User: A lone glycine sits mid-helix in the site I want an antibody Fv to cover. The target is a signal transduction histidine kinase dimerisation/phosphoacceptor domain-containing protein.

Target: MKHEFVNPLKPIGYVEPEVLQHEAAVRLFIGRVATLVDELDSAARTVNADSPATARHLRLVSQQMSAMALTALETWPKGPRRS

Starting Fv: VH: EVQLVESGGGLVQPGGSLRLSCAASGFEFFPFKMNWVRQAPGKGLEWVGEINLEFRGYTTHYAESVKGRFTISRDDSKNSLYLQMNSLKTEDTAVYYCARGGHIFKYRPELASGLDPWGQGTTVTVSS VL: DIVMTQTPLSLSVTPGQPASISCKSSQSLVDEDGDTLLNWVLQKPGQSPQRLIYEASNRSSGVPDRFSGSGSGTDFTLKISRVEAEDVGVYYCMQYLSLTTFGQGTKLEIK

Computed backbone of the complex, before any changes:
Amino acid sequence: MKHEFVNPLKPIGYVEPEVLQHEAAVRLFIGRVATLVDELDSAARTVNADSPATARHLRLVSQQMSAMALTALETWPKGPRRS
Amino acid sequence: EVQLVESGGGLVQPGGSLRLSCAASGFEFFPFKMNWVRQAPGKGLEWVGEINLEFRGYTTHYAESVKGRFTISRDDSKNSLYLQMNSLKTEDTAVYYCARGGHIFKYRPELASGLDPWGQGTTVTVSS
Amino acid sequence: DIVMTQTPLSLSVTPGQPASISCKSSQSLVDEDGDTLLNWVLQKPGQSPQRLIYEASNRSSGVPDRFSGSGSGTDFTLKISRVEAEDVGVYYCMQYLSLTTFGQGTKLEIK
């Protein structure tokens, strides 16, 4: 499991620092992906009238990035901490 | 199960203050916008305001009727949404609902469309 | 603000008969990506609101197929093909293109 350095003296409800760091890292990653998705979508809107094929391609990349991010969120351990 | 639970409602005098809380469970909270909506007795639904995500600066927007008096905040580490209400008026008497807004990714349109689910509501009565 | 206008404001229907509710917005609800940002919400007596329809025409999970939404631009319709006793309540359209605003609501009653 994810218990590397178990300390039996830790209080009830304790969450390992590694779990807290992982959760913060996931939030940071999702935020950065969301920023890139926003930039791709904005670019697609900007070029849509002059180059519809390019706009479609940019939207496809944006959708693929969103799908990957959602998959990462769905595979994140969902159980309550310290359940 | 996806759940939102409001608390903190009560009786308060005009000019007073009250803070509402909304506890979220059963879903990842941080990638959703969050909303407050109220319903005065015998009236329809009135949007109160929204708060955006951390990586969009926690920006907020408010209905004109509450601007300058109400403040929305969130704590993603506690899966919680808050409404600070100051300078309360009798017109603020209502049931206050929290409602989950849209997910940051449009890939799943049902999640992106927002205002689903809603909490059970908490009642605020402003009366002298 | 975008104004949402519902008609009728009250509707009395015999069980098993269809119902139709109209919603009009003061401006187009189509966003820059071509999506229509309109939801329908039902509030049953004594309950919290629940979303029925998103993006004008898509049923939320768990919503019976007797509910359907249609329309685009500024004119929208919610239809119930065969009204049941459990469908009583107040139906709201709402827009989320610019902030969020609700229609006045349409109260559905059984005759």

Reply: That glycine is target Gly31, numbering sequentially along each chain. Heavy Phe55 rests against it, heavy Phe105 lies across a largely nonpolar patch nearby, and several salt bridges flank them. All structures and binding outcomes here are computed predictions, not measurements.

User: How do heavy Ile104→Asp and Arg108→Asn together affect the starting design?

Reply: This design probably underperforms it. In CDR-H3, Ile104 grazes target Ile30 and Ala34, while Arg108 forms a salt bridge with target Glu74. The mutant has no reliable pose, so contacts cannot explain the drop, and neither mutation can be singled out.

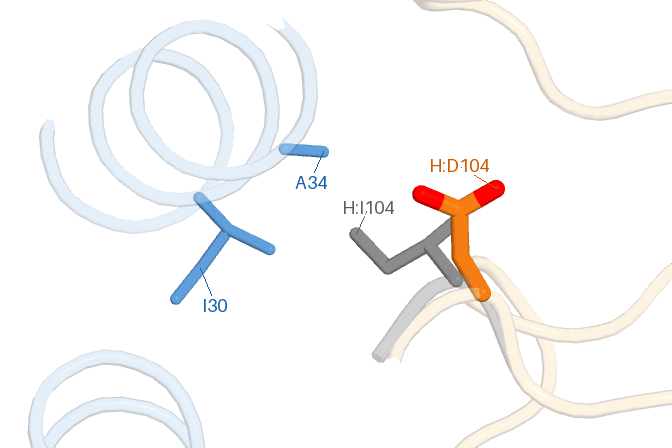
Heavy Ile104→Asp near target Ile30 and Ala34, with the old side chain gray, the new one orange and target residues blue. Each close-up shows one of several predicted models, with close polar atoms joined by dashes; some don't hold up in repeat predictions, and the text doesn't count them.

User: Heavy His103→Trp with Arg108→Tyr: keep or toss?

Reply: Keep; predicted binding improves, and this becomes the working design. His103 only brushes target Leu70 and Leu73, whereas tryptophan packs against both. Tyr108 trades the Glu74 salt bridge for contact with target Ser66 and Leu70. Heavy Tyr107 also gains a hydrogen bond to target Asp41, though it and heavy Phe105 lose some packing. Covering the leucines with aromatic rings plausibly helps, but the credit belongs to the pair.

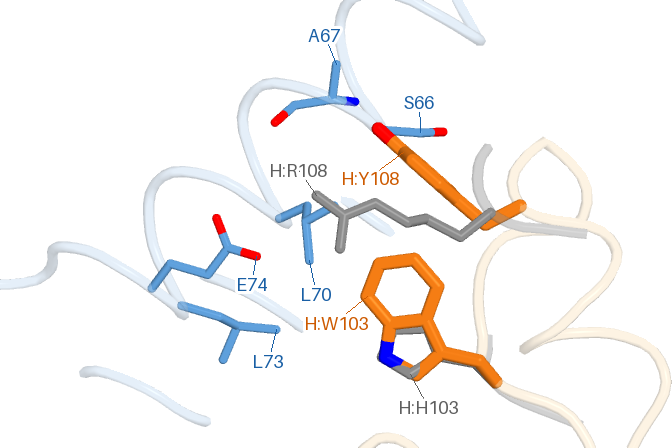
Heavy His103→Trp and Arg108→Tyr with target Ser66, Leu70, Leu73 and Glu74.

User: True or false: heavy Tyr107→Pro would outperform the working design.

Reply: False, it is predicted to underperform. Tyrosine hydrogen-bonds to target Asp41 and Ser62 and lies against Gln63. Proline touches target Gln63 and Ser66 but supplies neither hydrogen bond, and its ring may also constrain the loop.

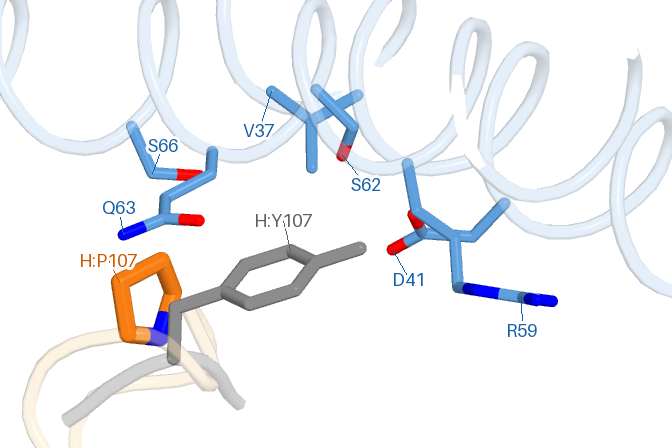
Heavy Tyr107→Pro with target Asp41, Ser62, Gln63 and Ser66.

User: Does a design with heavy Phe55→Gly and Tyr108→Phe outperform the working design?

Reply: No, it is expected to underperform. Phe55, in CDR-H2, covers target Gly31 and Ala34, while glycine scarcely reaches Gly31. Phe108 keeps target Ser66 and Leu70 and adds Ala67, and heavy Glu54 gains a salt bridge to target Arg27. The missing ring at 55 is the likelier cost, though the mutations are not separated.

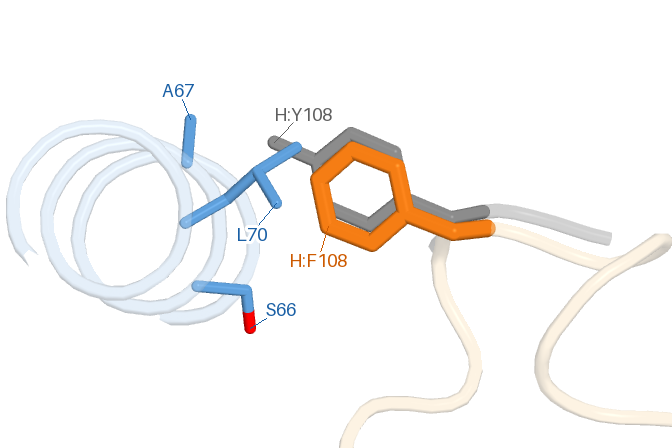
Heavy Tyr108→Phe with target Ser66, Ala67 and Leu70.

User: If the working design acquires heavy Pro31→Gly, which way does binding move?

Reply: Probably nowhere; the prediction stays about flat, so proline remains. This CDR-H1 residue only skims target Leu73, and glycine makes no lasting contact. Heavy Phe105 picks up target Ile30 while heavy Trp103 loses Leu70. The position seems peripheral.

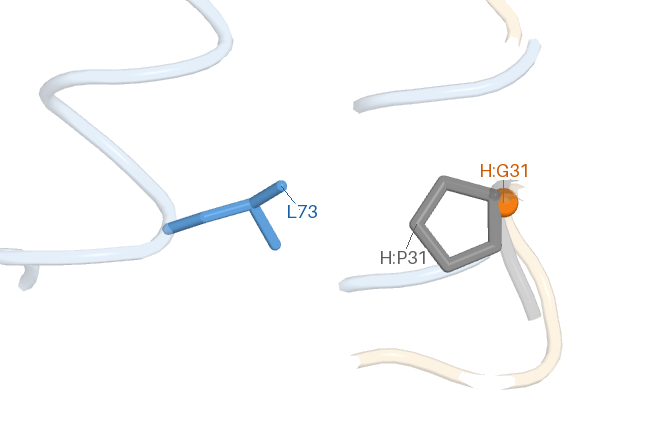
Heavy Pro31→Gly near target Leu73.

User: Characterise the effect of heavy Phe105→Leu.

Reply: Unfavourable: modelled binding suffers. Phenylalanine spans target Ala34, Val37, Ser66 and Ala69, and leucine keeps all but Ala69. The small side chains there probably leave room that a broad ring fills better than a shorter, branched group.

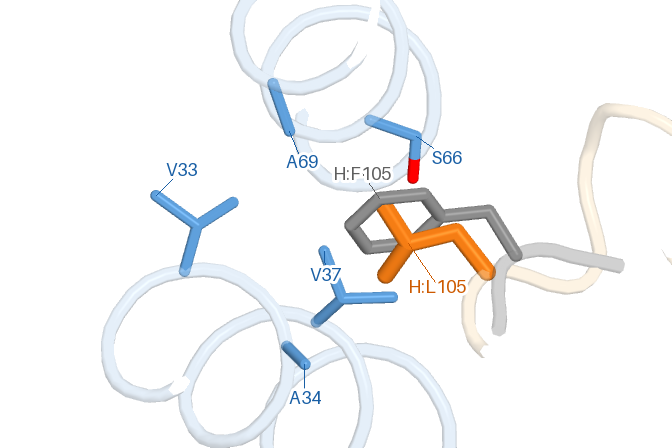
Heavy Phe105→Leu with target Ala34, Val37, Ser66 and Ala69.

User: Evaluate heavy Phe55→Ile with Tyr107→Phe.

Reply: This probably underperforms the working design. Ile55 holds target Gly31 but loses Ala34. Lacking the hydroxyl, Phe107 forfeits the hydrogen bonds to target Asp41 and Ser62 and retains only Gln63. Either loss could be responsible, and a new backbone hydrogen bond between heavy Asp76 and target Arg27 does not appear to compensate.

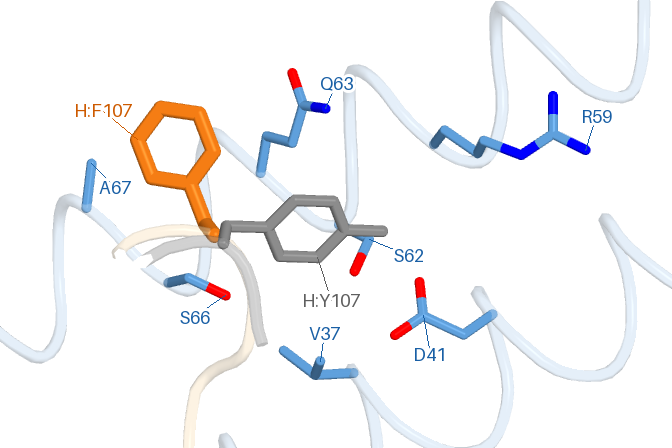
Heavy Tyr107→Phe with target Asp41, Ser62 and Gln63.

User: Heavy Ile104→Tyr with Tyr107→Ser: keep or toss?

Reply: Toss; predicted binding worsens sharply. The pair adds bulk where isoleucine lightly meets target Ile30 and Ala34, and removes the ring that reaches target Asp41 and Ser62. Crowding and lost reach are both possible, but with no dependable pose for this design they remain guesses.

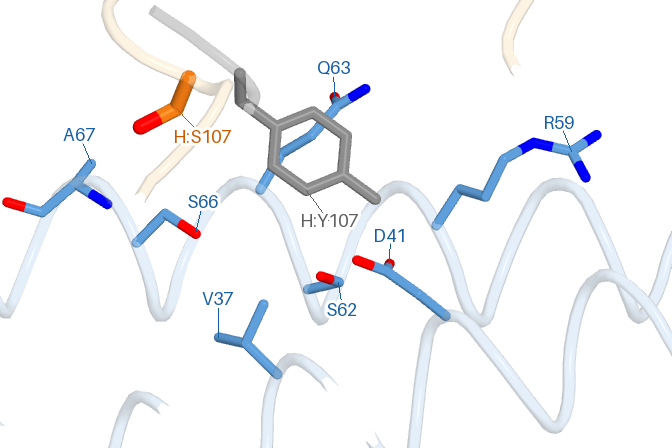
Heavy Tyr107→Ser with target Asp41, Ser62 and Gln63.

User: True or false: heavy Phe55→Thr would outperform the working design.

Reply: False, it is predicted to underperform. Threonine still touches target Gly31 but gives up Ala34. Because glycine has no side chain, the target helix is flat here, and a small branched residue probably covers it less well than a ring.

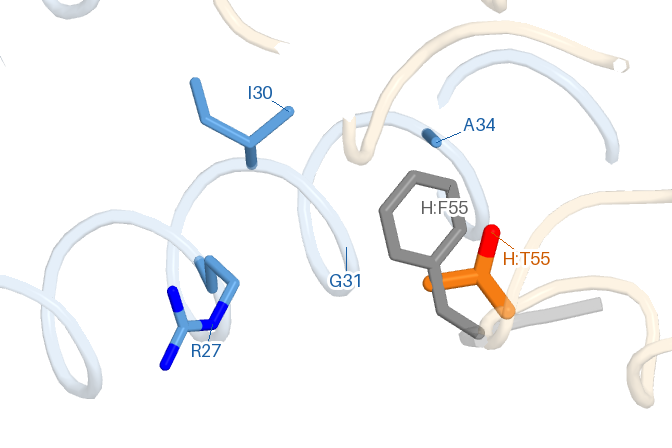
Heavy Phe55→Thr with target Gly31 and Ala34.

User: Does heavy Phe55→Tyr outperform the working design?

Reply: Yes, it is predicted to, and it is carried forward. The ring keeps target Gly31 and Ala34, extends to Thr35 and Asp38, and hydrogen-bonds to Asp38. A hydroxyl is a good donor for a carboxylate, which likely outweighs heavy Tyr108 losing touch with target Ser66.

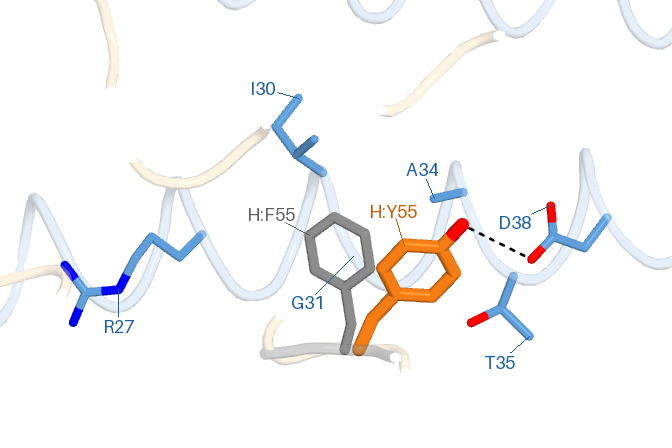
Heavy Phe55→Tyr with target Gly31, Ala34, Thr35 and Asp38.

User: Suppose the working design acquires heavy Trp103→Phe. Where does binding go?

Reply: Upward, by the prediction, so Phe103 joins the working design. Both rings lie against target Leu70, and the contacts do not explain the gain. The smaller, wholly nonpolar ring may simply fit more easily.

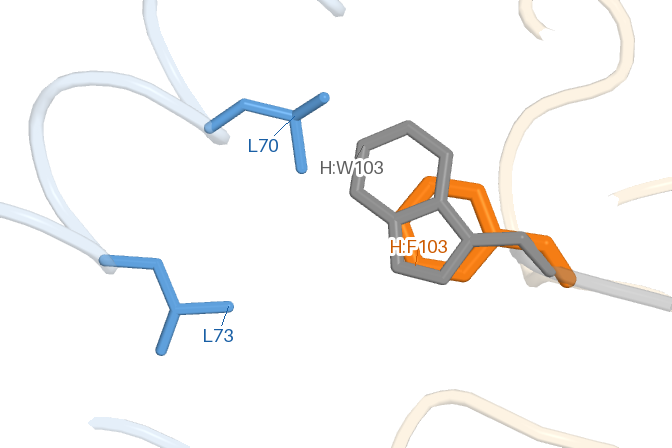
Heavy Trp103→Phe with target Leu70 and Leu73.

User: What is the effect of heavy Tyr108→Asp?

Reply: Unfavourable: computed binding suffers. Tyrosine covers target Leu70, whereas aspartate finds no stable partner, and heavy Tyr107 loses its hold on target Asp41. Neighbouring loop residues gain some packing, but a short, charged side chain seems a poor match for the leucine surface.

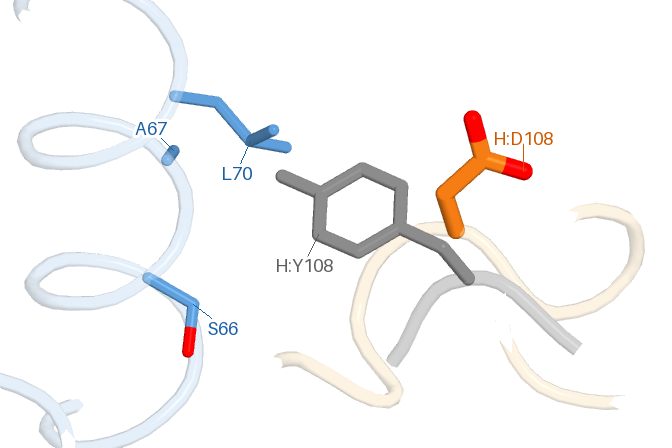
Heavy Tyr108→Asp with target Ser66, Ala67 and Leu70.

User: Evaluate heavy Tyr107→Trp against the working design.

Reply: It probably matches it, so tyrosine stays. Tryptophan loses target Asp41 but keeps Gln63 and the hydrogen bond to Ser62, and adds packing against Arg59. Either large ring bearing a hydrogen-bond donor seems to serve, with the new contact perhaps offsetting the lost one.

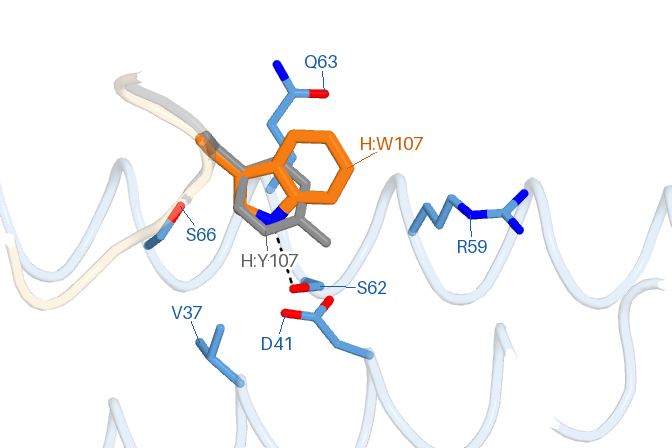
Heavy Tyr107→Trp with target Asp41, Arg59, Ser62 and Gln63.

User: Heavy Tyr55→Val: keep or toss?

Reply: Toss; modelled binding worsens. Valine reaches only target Gly31, giving up Ala34, Thr35 and the hydrogen bond to Asp38. CDR-H3 gains a few contacts, apparently too little to replace the ring and its hydroxyl.

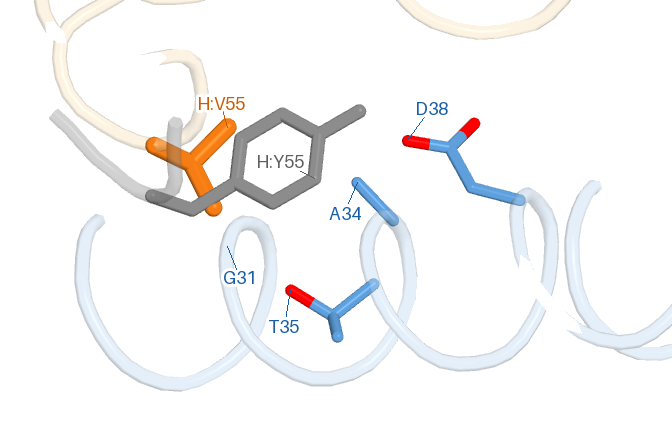
Heavy Tyr55→Val with target Gly31, Ala34, Thr35 and Asp38.

User: True or false: heavy Tyr55→Met would outperform the working design.

Reply: False, it is expected to underperform. Although longer than valine, methionine also keeps only target Gly31, and heavy Tyr107 loses its hydrogen bond to target Ser62. A flexible nonpolar chain seems no substitute for a flat ring here.

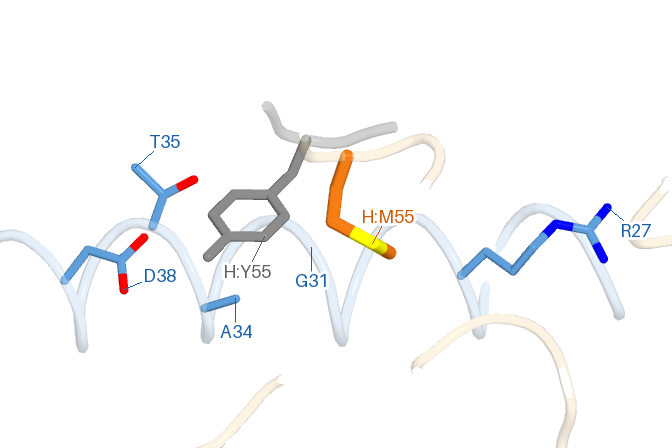
Heavy Tyr55→Met with target Gly31, Ala34, Thr35 and Asp38.

User: Which design comes out best, and what does this target want?

Reply: The best carries heavy Phe55→Tyr, His103→Phe and Arg108→Tyr, and is predicted to bind far better than the start.

Its sequence: VH: EVQLVESGGGLVQPGGSLRLSCAASGFEFFPFKMNWVRQAPGKGLEWVGEINLEYRGYTTHYAESVKGRFTISRDDSKNSLYLQMNSLKTEDTAVYYCARGGFIFKYYPELASGLDPWGQGTTVTVSS VL: DIVMTQTPLSLSVTPGQPASISCKSSQSLVDEDGDTLLNWVLQKPGQSPQRLIYEASNRSSGVPDRFSGSGSGTDFTLKISRVEAEDVGVYYCMQYLSLTTFGQGTKLEIK

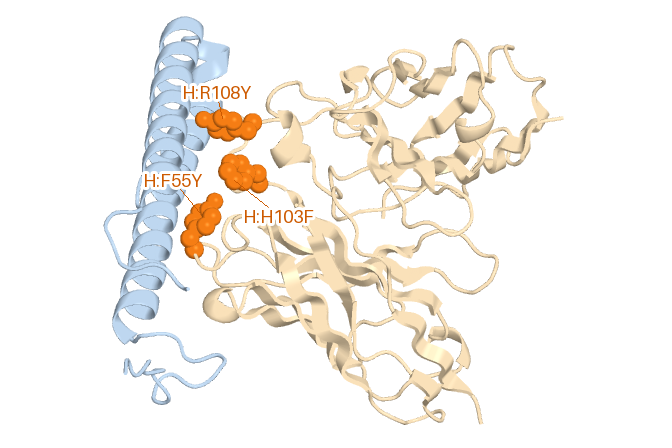
The whole final complex, with the target pale blue, the binder pale orange and side chains that differ from the start as orange spheres.

The predictions favour aromatic rings laid over the target's helices. Heavy 55 does best as tyrosine, covering target Gly31 and Ala34 while bonding to Asp38. Heavy 105 prefers phenylalanine to leucine among target Ala34, Val37, Ser66 and Ala69. Heavy 107 suits tyrosine or tryptophan, both able to hydrogen-bond to target Ser62, and heavy Phe103 and Tyr108 share target Leu70.

Around these rings, salt bridges join heavy Glu54 to target Arg27, heavy Arg56 to target Asp38, and light Glu32 and Asp33 to target Arg45, though no mutation tests them. On the heavy chain, the predictions argue against non-aromatic residues at 55, proline at 107 and aspartate at 108. They also suggest caution at 104, which changes only in paired mutations that fare worse.